The starting design was an antibody Fv modelled against a bacterial addiction module toxin of the HicA family. It sat over a turn between two target strands and reached onto the neighbouring helices.

Target sequence: MTKLPQLKPRQVVRGLERAGFAKRKSKGGHRTYVKGALRVTLPYHATDIKPGTLRSIIDQAGMTVEEFLRYL

Starting design: VH: EVQLVQSGAEVKKPGASVKVSCKASGYTFTIYFIHWVRQAPGQGLEWIGGINLRRGNTIYRRKFQGRVTMTADTSTSTVYMELSSLRSEDTAVYYCARFRLNAFDYWGQGTLVTVSS VL: DVQVTQSPSSLSASVGDRVTITCRSSQSIDNEYRVRDLSWYLHKPGKAPQLLIYEASRRASGVPDRFSGSGSGTDFTLTISSLQPEDFATYYCMQFQGNVWTFGQGTKVEIK

Modelled complex:
Amino acid sequence: MTKLPQLKPRQVVRGLERAGFAKRKSKGGHRTYVKGALRVTLPYHATDIKPGTLRSIIDQAGMTVEEFLRYL
Amino acid sequence: EVQLVQSGAEVKKPGASVKVSCKASGYTFTIYFIHWVRQAPGQGLEWIGGINLRRGNTIYRRKFQGRVTMTADTSTSTVYMELSSLRSEDTAVYYCARFRLNAFDYWGQGTLVTVSS
Amino acid sequence: DVQVTQSPSSLSASVGDRVTITCRSSQSIDNEYRVRDLSWYLHKPGKAPQLLIYEASRRASGVPDRFSGSGSGTDFTLTISSLQPEDFATYYCMQFQGNVWTFGQGTKVEIK
């Protein structure tokens, strides 16, 4: 079981982009990233992403925590 | 111990439909997408589409749009691909495959679908 | 649609030979974030395809060291450093671009 790190939205976006996700049109304080049928929406603020939200983002990206961390 | 086990061979007439199943085991079913790829006799591999098992949404290659439907039953860890309005050129071996780490890392054994008059 | 062309379409080789297969995309698959959505597969008649290389150069689990992948942009290669009897098969590259997964037409490696 891989421990969940503290990440800022910019770091999560970098991980998604390194995994091949591309930015779609953003609305409000959220950004949306897509790859094929995968769609990830995340809050984009200056503060660290809450652990539950980060796990949800990684799940939306179609991977385990361990797999996602390889892209950071 | 990851396994993708597909339903058996099918023989169909032109204009019919076929539904192929793919049962996954050895991992958490909803984490990864399942895609479908086919190979017609004497031809290469051709991607058909994929399904997001967490959300249920699909993506299909344009040439199959309108003829293919991919669904899943999470209670049985099974994905289905249905192809309608069959033609002789749809004769192929159909594979399901797990999408992980930007590739298809595990494949089903294949299901031969034969479309003949 | 993006076209993916492998070269050669077929080749004859002997056990122990070095074999190189190329995969060319009509458009670059690199992006500014270092993603190479290019993978290589081995396929034998009557068997399911087997993943060899993912992300252009990473060997899948259990794949022997003689298989390696390289390349960037539009041009990628699969190299088998010393061909073994079990390596006679058809090889496919696959790329993701434009929300589509596209296979090359395949390269058949036959015993000389």

All structures and outcomes here were computed, and none was tested by experiment. Numbering is sequential along each chain.

VH F33, N57 and I59, along with VL F96 and N99, surrounded the target's K35 to L38 stretch, and VL D37 formed a salt bridge with target K35. VH Y32, R100 and L101 gathered around target E67, while VH N102 and VL E55 hydrogen bonded to target Y71. Elsewhere, VH R54 lay against target D59, and VL Y33 against target E17 and R18. Each candidate was compared with the baseline, meaning the best design up to that point.

## Candidate 1: VL 31

With N to P at position 31 of VL, affinity was predicted to fall. This CDR-L1 asparagine had no consistent target contact, and the variant could not be placed reliably, so contacts do not explain the loss. Proline restricts the backbone and may have disturbed the loop. The starting design remained the baseline.

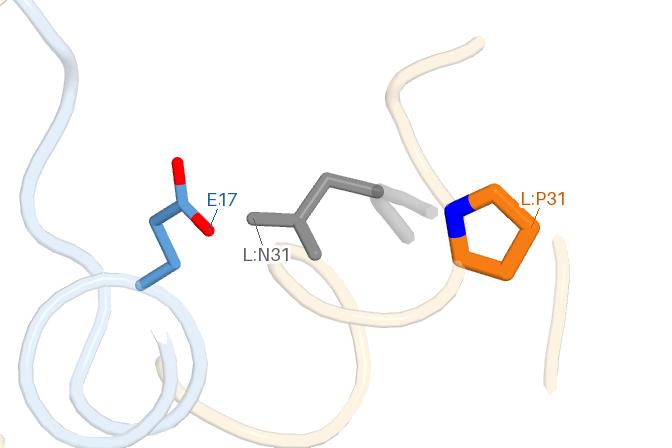
VL N to P at position 31, overlaid on the earlier pose, with the old side chain gray, the new one orange and target E17 blue. Here and below, any dashes link polar atoms that lie close in one sampled model; the discussion ignores those that don't recur across predictions.

## Candidate 2: VL 96

Predicted affinity for F to W at position 96 of VL dropped sharply. The CDR-L3 phenylalanine had rested against target K35 and G36, and tryptophan gave no trustworthy binding mode. Glycine lets a ring approach the backbone closely, and the larger indole may not have fitted there.

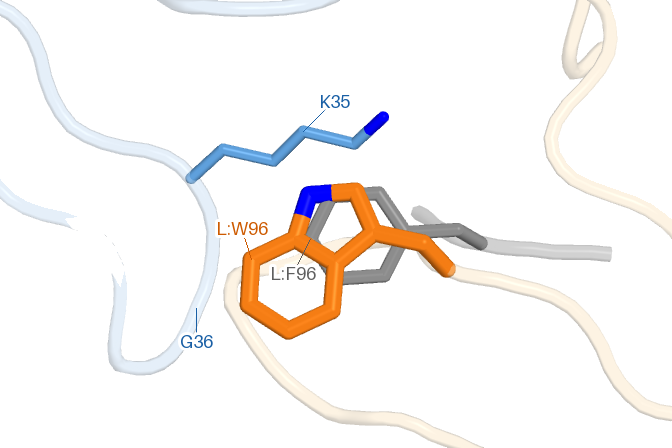
VL F to W at position 96, with target K35 and G36.

## Candidate 3: VL 96

The variant with F to E at position 96 of VL was modelled as a much weaker binder than the baseline. Although glutamate could in principle pair with target K35, no dependable complex emerged. The ring's nonpolar contact with target K35 and G36 was probably worth more than a complementary charge.

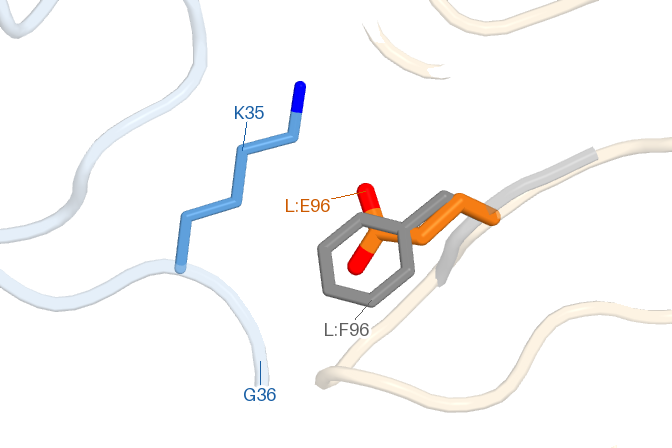
VL F to E at position 96, overlaid on the earlier pose, with target K35 and G36.

## Candidate 4: VL 96

F to L at position 96 of VL was computed to be a probable loss for binding. Leucine kept the hydrophobic character and cost less than tryptophan or glutamate, but its placement was also uncertain. This suggested that the flat ring mattered against target K35 and G36, beyond hydrophobicity alone.

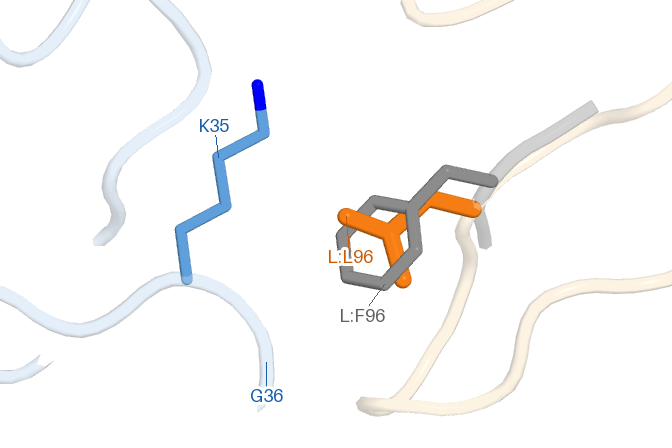
VL F to L at position 96, with target K35 and G36.

## Candidate 5: VH 101

Checked in silico, L to Q at position 101 of VH looked like a downgrade. This CDR-H3 leucine had leaned on target E67, whereas the glutamine variant had no reliable fit. Even charged residues offer nonpolar carbons for packing, and a polar amide may have covered them less well.

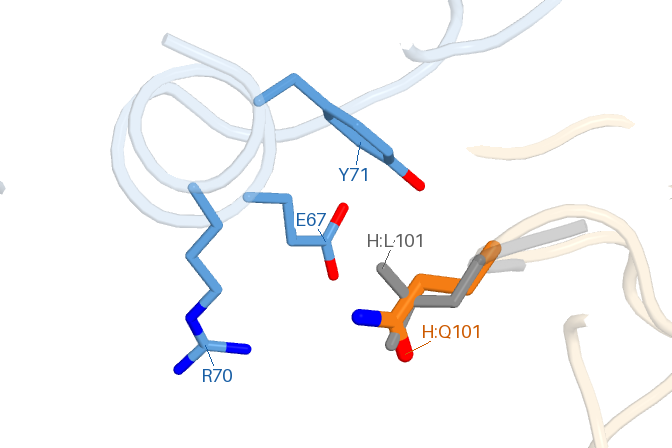
VH L to Q at position 101, with target E67, R70 and Y71.

## Candidate 6: VL 35

With V to F at position 35 of VL, affinity was expected to hold steady. Neither side chain at this CDR-L1 site engaged the target consistently, which probably left room for the extra bulk. VL R34 came near the similarly charged target K35, without an evident net cost. The mutation was not kept.

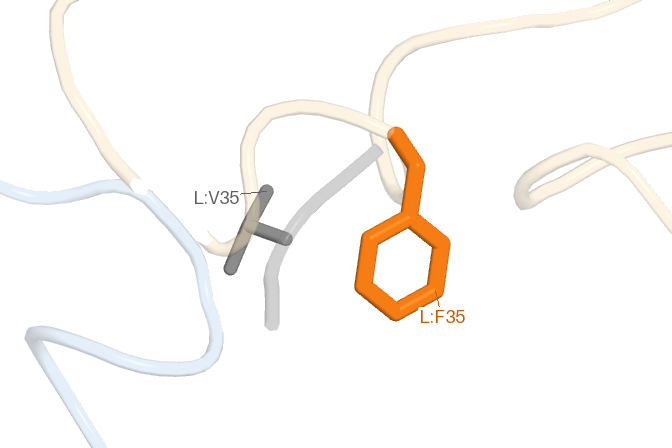
VL V to F at position 35, with the old binder overlaid on the new pose and no target residue near enough to draw.

## Candidate 7: VH 100

Predicted affinity for R to N at position 100 of VH went down steeply. The CDR-H3 arginine had both packed against target E67 and formed a salt bridge with it. Short, neutral asparagine cannot supply that charge pairing, a likely reason the variant found no convincing position. The baseline was still the starting design.

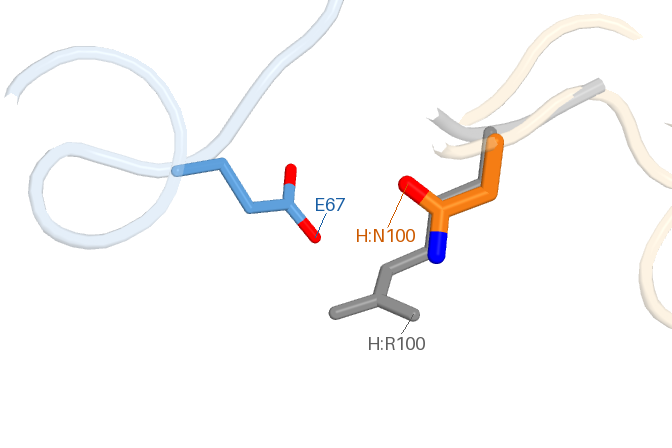
VH R to N at position 100, overlaid on the earlier pose, with target E67.

## Candidate 8: VH 55, VL 37 and VL 98

The variant combining R to D at position 55 of VH, D to K at position 37 of VL and G to T at position 98 of VL was predicted to bind more strongly than the baseline.

In CDR-H2, VH R55 had hydrogen bonded to the backbone of target R39 while holding two positive charges close together. Aspartate made no lasting contact, giving up the bond but presumably relieving the repulsion. In CDR-L1, VL 37 traded its salt bridge with target K35 for packing and a backbone hydrogen bond at target G20, a plausible use of lysine's longer reach. In CDR-L3, VL T98 made a backbone-to-backbone hydrogen bond with target G36, where glycine had made no regular contact.

Meanwhile, VH N57 and VL N99 lost their bonds to the backbone of target A37 and G36, respectively, and VH L101 came off target E67. No single mutation could be credited, and all three entered the new baseline.

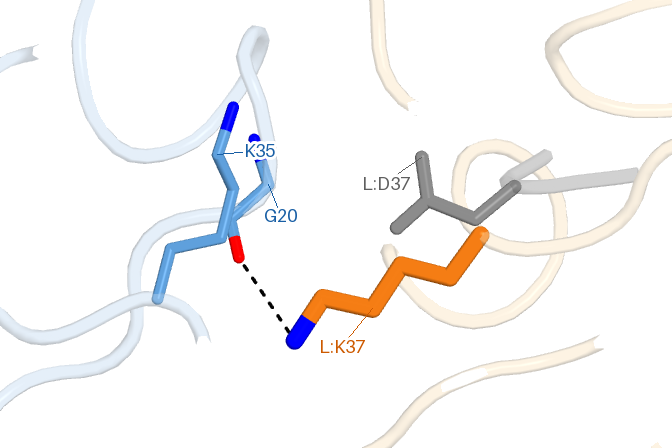
VL D to K at position 37, with target G20 and K35.

## Candidate 9: VL 96

F to Y at position 96 of VL probably made a far worse binder, according to the prediction. Phenylalanine still lay against target K35 in this baseline, and adding just a hydroxyl left the complex unresolved. Together with the earlier substitutions, this pointed to a site selective for phenylalanine's size, shape and lack of polarity.

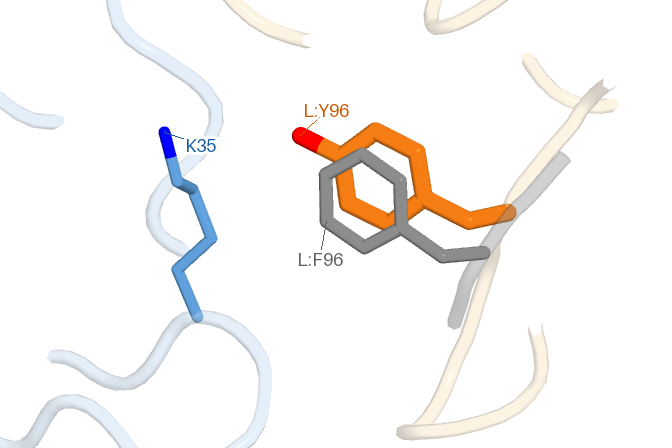
VL F to Y at position 96, with target K35.

## Candidate 10: VH 54, VH 100 and VL 58

Checked together in silico, R to Y at position 54 of VH, R to H at position 100 of VH and R to Y at position 58 of VL looked like a major downgrade. VH R54 had contacted target D59, VH R100 had paired with target E67, and VL R58 in CDR-L2 had sat near the positive target R70. The variant could not be positioned with confidence. Removing two arginines from acidic partners may have outweighed any relief of repulsion, though the effects were not separated. None was retained.

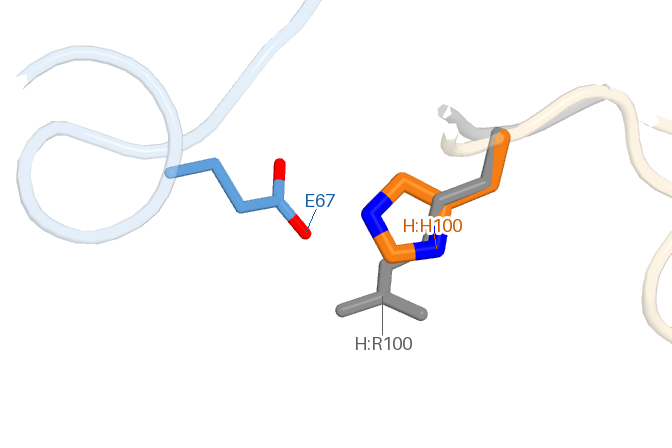
VH R to H at position 100, overlaid on the earlier pose, with target E67.

## Candidate 11: VH 54

With R to L at position 54 of VH, affinity was predicted to fall a long way. The CDR-H2 arginine had lain against target D59, and leucine yielded no credible arrangement. Although no salt bridge was seen here, a long positive side chain probably suited that acidic surface better than a branched hydrophobic one.

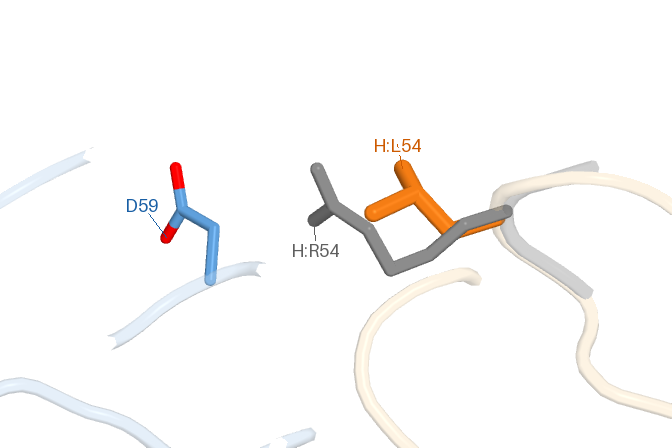
VH R to L at position 54, overlaid on the earlier pose, with target D59.

## Candidate 12: VH 53

Predicted affinity for L to P at position 53 of VH went up. Neither residue touched the target consistently, so the contacts offer no explanation. Proline may have steadied CDR-H2 in a useful shape next to VH R54. The mutation joined the baseline.

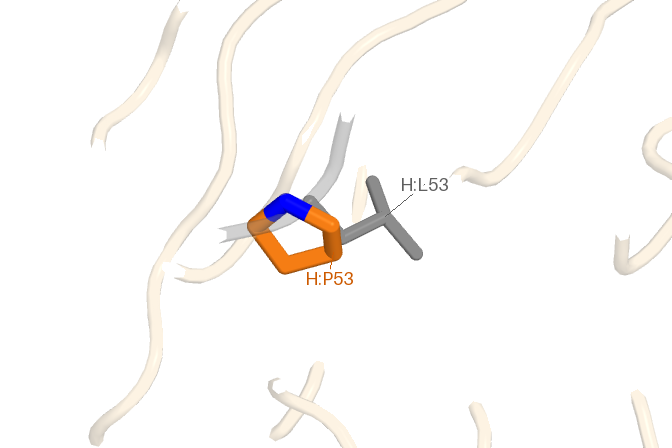
VH L to P at position 53, with no target residue near enough to draw.

## Candidate 13: VL 55

The variant with E to D at position 55 of VL was modelled as far weaker than the baseline. The CDR-L2 glutamate had hydrogen bonded to target Y71, while aspartate made no stable contact. Its charge was the same, but it was one methylene shorter and probably could not reach. VL E32 also came near the negative target E17, and VL Y33 gained packing against target R18. Glutamate stayed.

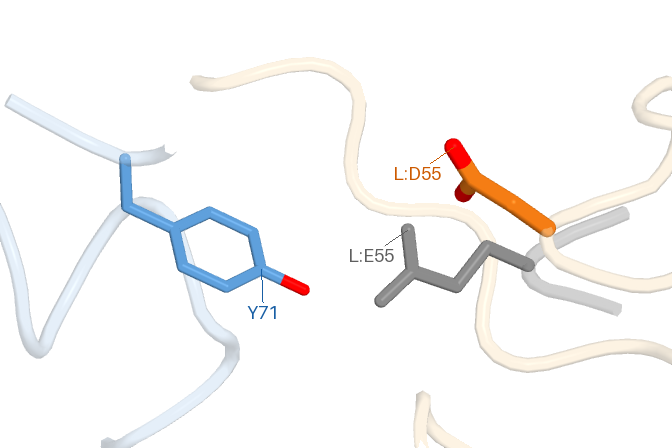
VL E to D at position 55, with target Y71.

## Candidate 14: VH 33

F to A at position 33 of VH was computed to be a probable gain for binding. The CDR-H1 ring had covered target A37 and L38, whereas alanine only grazed L38. The binder shifted, however: VH N52 now packed against both target residues, and VH N57 recovered its hydrogen bond to the backbone of target A37. The bulky ring may have been holding CDR-H2 away from the turn. This became the baseline.

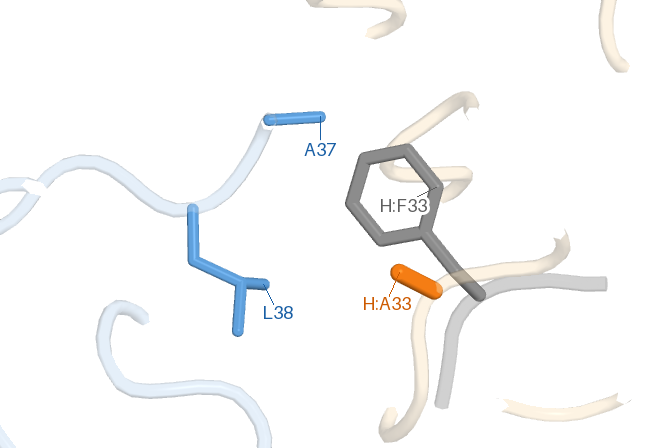
VH F to A at position 33, with target A37 and L38.

## Candidate 15: VH 31

In silico, I to Y at position 31 of VH looked like a step down. The CDR-H1 isoleucine had sat against target M63, and tyrosine contacted target T64 instead. The compact aliphatic side chain was probably the better fit for this loop, and it was kept.

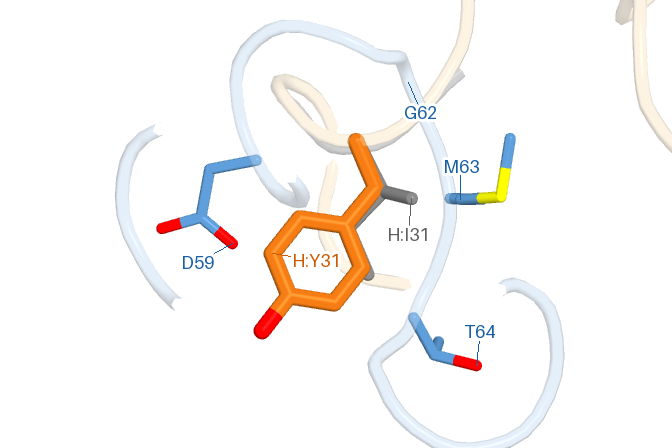
VH I to Y at position 31, with target D59, G62, M63 and T64.

## Candidate 16: VH 58

With T to I at position 58 of VH, affinity was expected to stay about level. Both residues at this CDR-H2 site merely brushed target A37, so extra hydrophobicity probably had little to act on. VL E55 added packing against target Y71 without a clear benefit, and the baseline was unchanged.

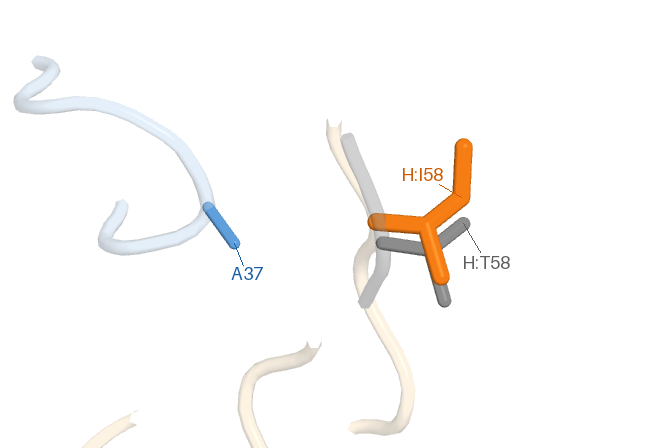
VH T to I at position 58, with target A37.

## The resulting design and what the target favors

The best design was candidate 14, predicted to bind far better than the start, with a confidently modelled interface. In VH it carried F to A at position 33, L to P at position 53 and R to D at position 55. In VL it carried D to K at position 37 and G to T at position 98.

Final design: VH: EVQLVQSGAEVKKPGASVKVSCKASGYTFTIYAIHWVRQAPGQGLEWIGGINPRDGNTIYRRKFQGRVTMTADTSTSTVYMELSSLRSEDTAVYYCARFRLNAFDYWGQGTLVTVSS VL: DVQVTQSPSSLSASVGDRVTITCRSSQSIDNEYRVRKLSWYLHKPGKAPQLLIYEASRRASGVPDRFSGSGSGTDFTLTISSLQPEDFATYYCMQFQTNVWTFGQGTKVEIK

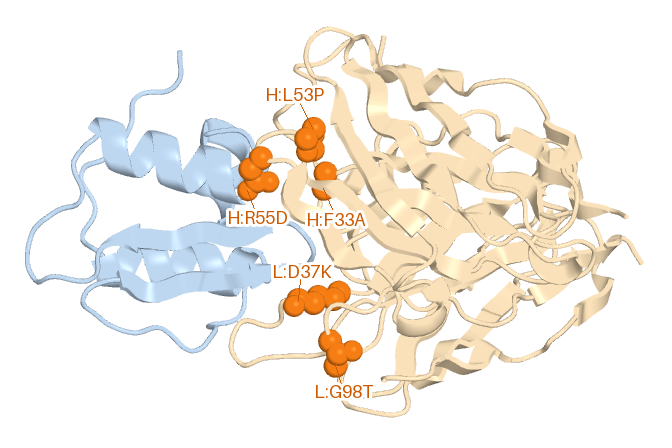
The whole final complex, with the target pale blue, the binder pale orange and side chains that differ from the start as orange spheres.

The predictions favored a close fit around the target's K35 to L38 turn. VL F96 and VH F99 set rings against target K35, VH N52 and I59 and VL W101 packed along the turn, and VH N57 and VL N99 hydrogen bonded to its backbone. Around that centre, they favored arginine at VH 100 for target E67, arginine at VH 54 beside target D59 and Q60, glutamate's full length at VL 55 for target Y71, and isoleucine at VH 31 against target M63. A small residue at VH 33 and proline at VH 53 were also preferred, while VH D55, VL K37 and VL T98 were supported only as a set.

The same predictions argued against replacing VL F96, even with another aromatic, removing either of those arginines, or shortening VL E55. Tyrosine at VH 31, glutamine at VH 101 and proline at VL 31 were also best avoided, and extra hydrophobic bulk at VL 35 or VH 58 brought no predicted gain.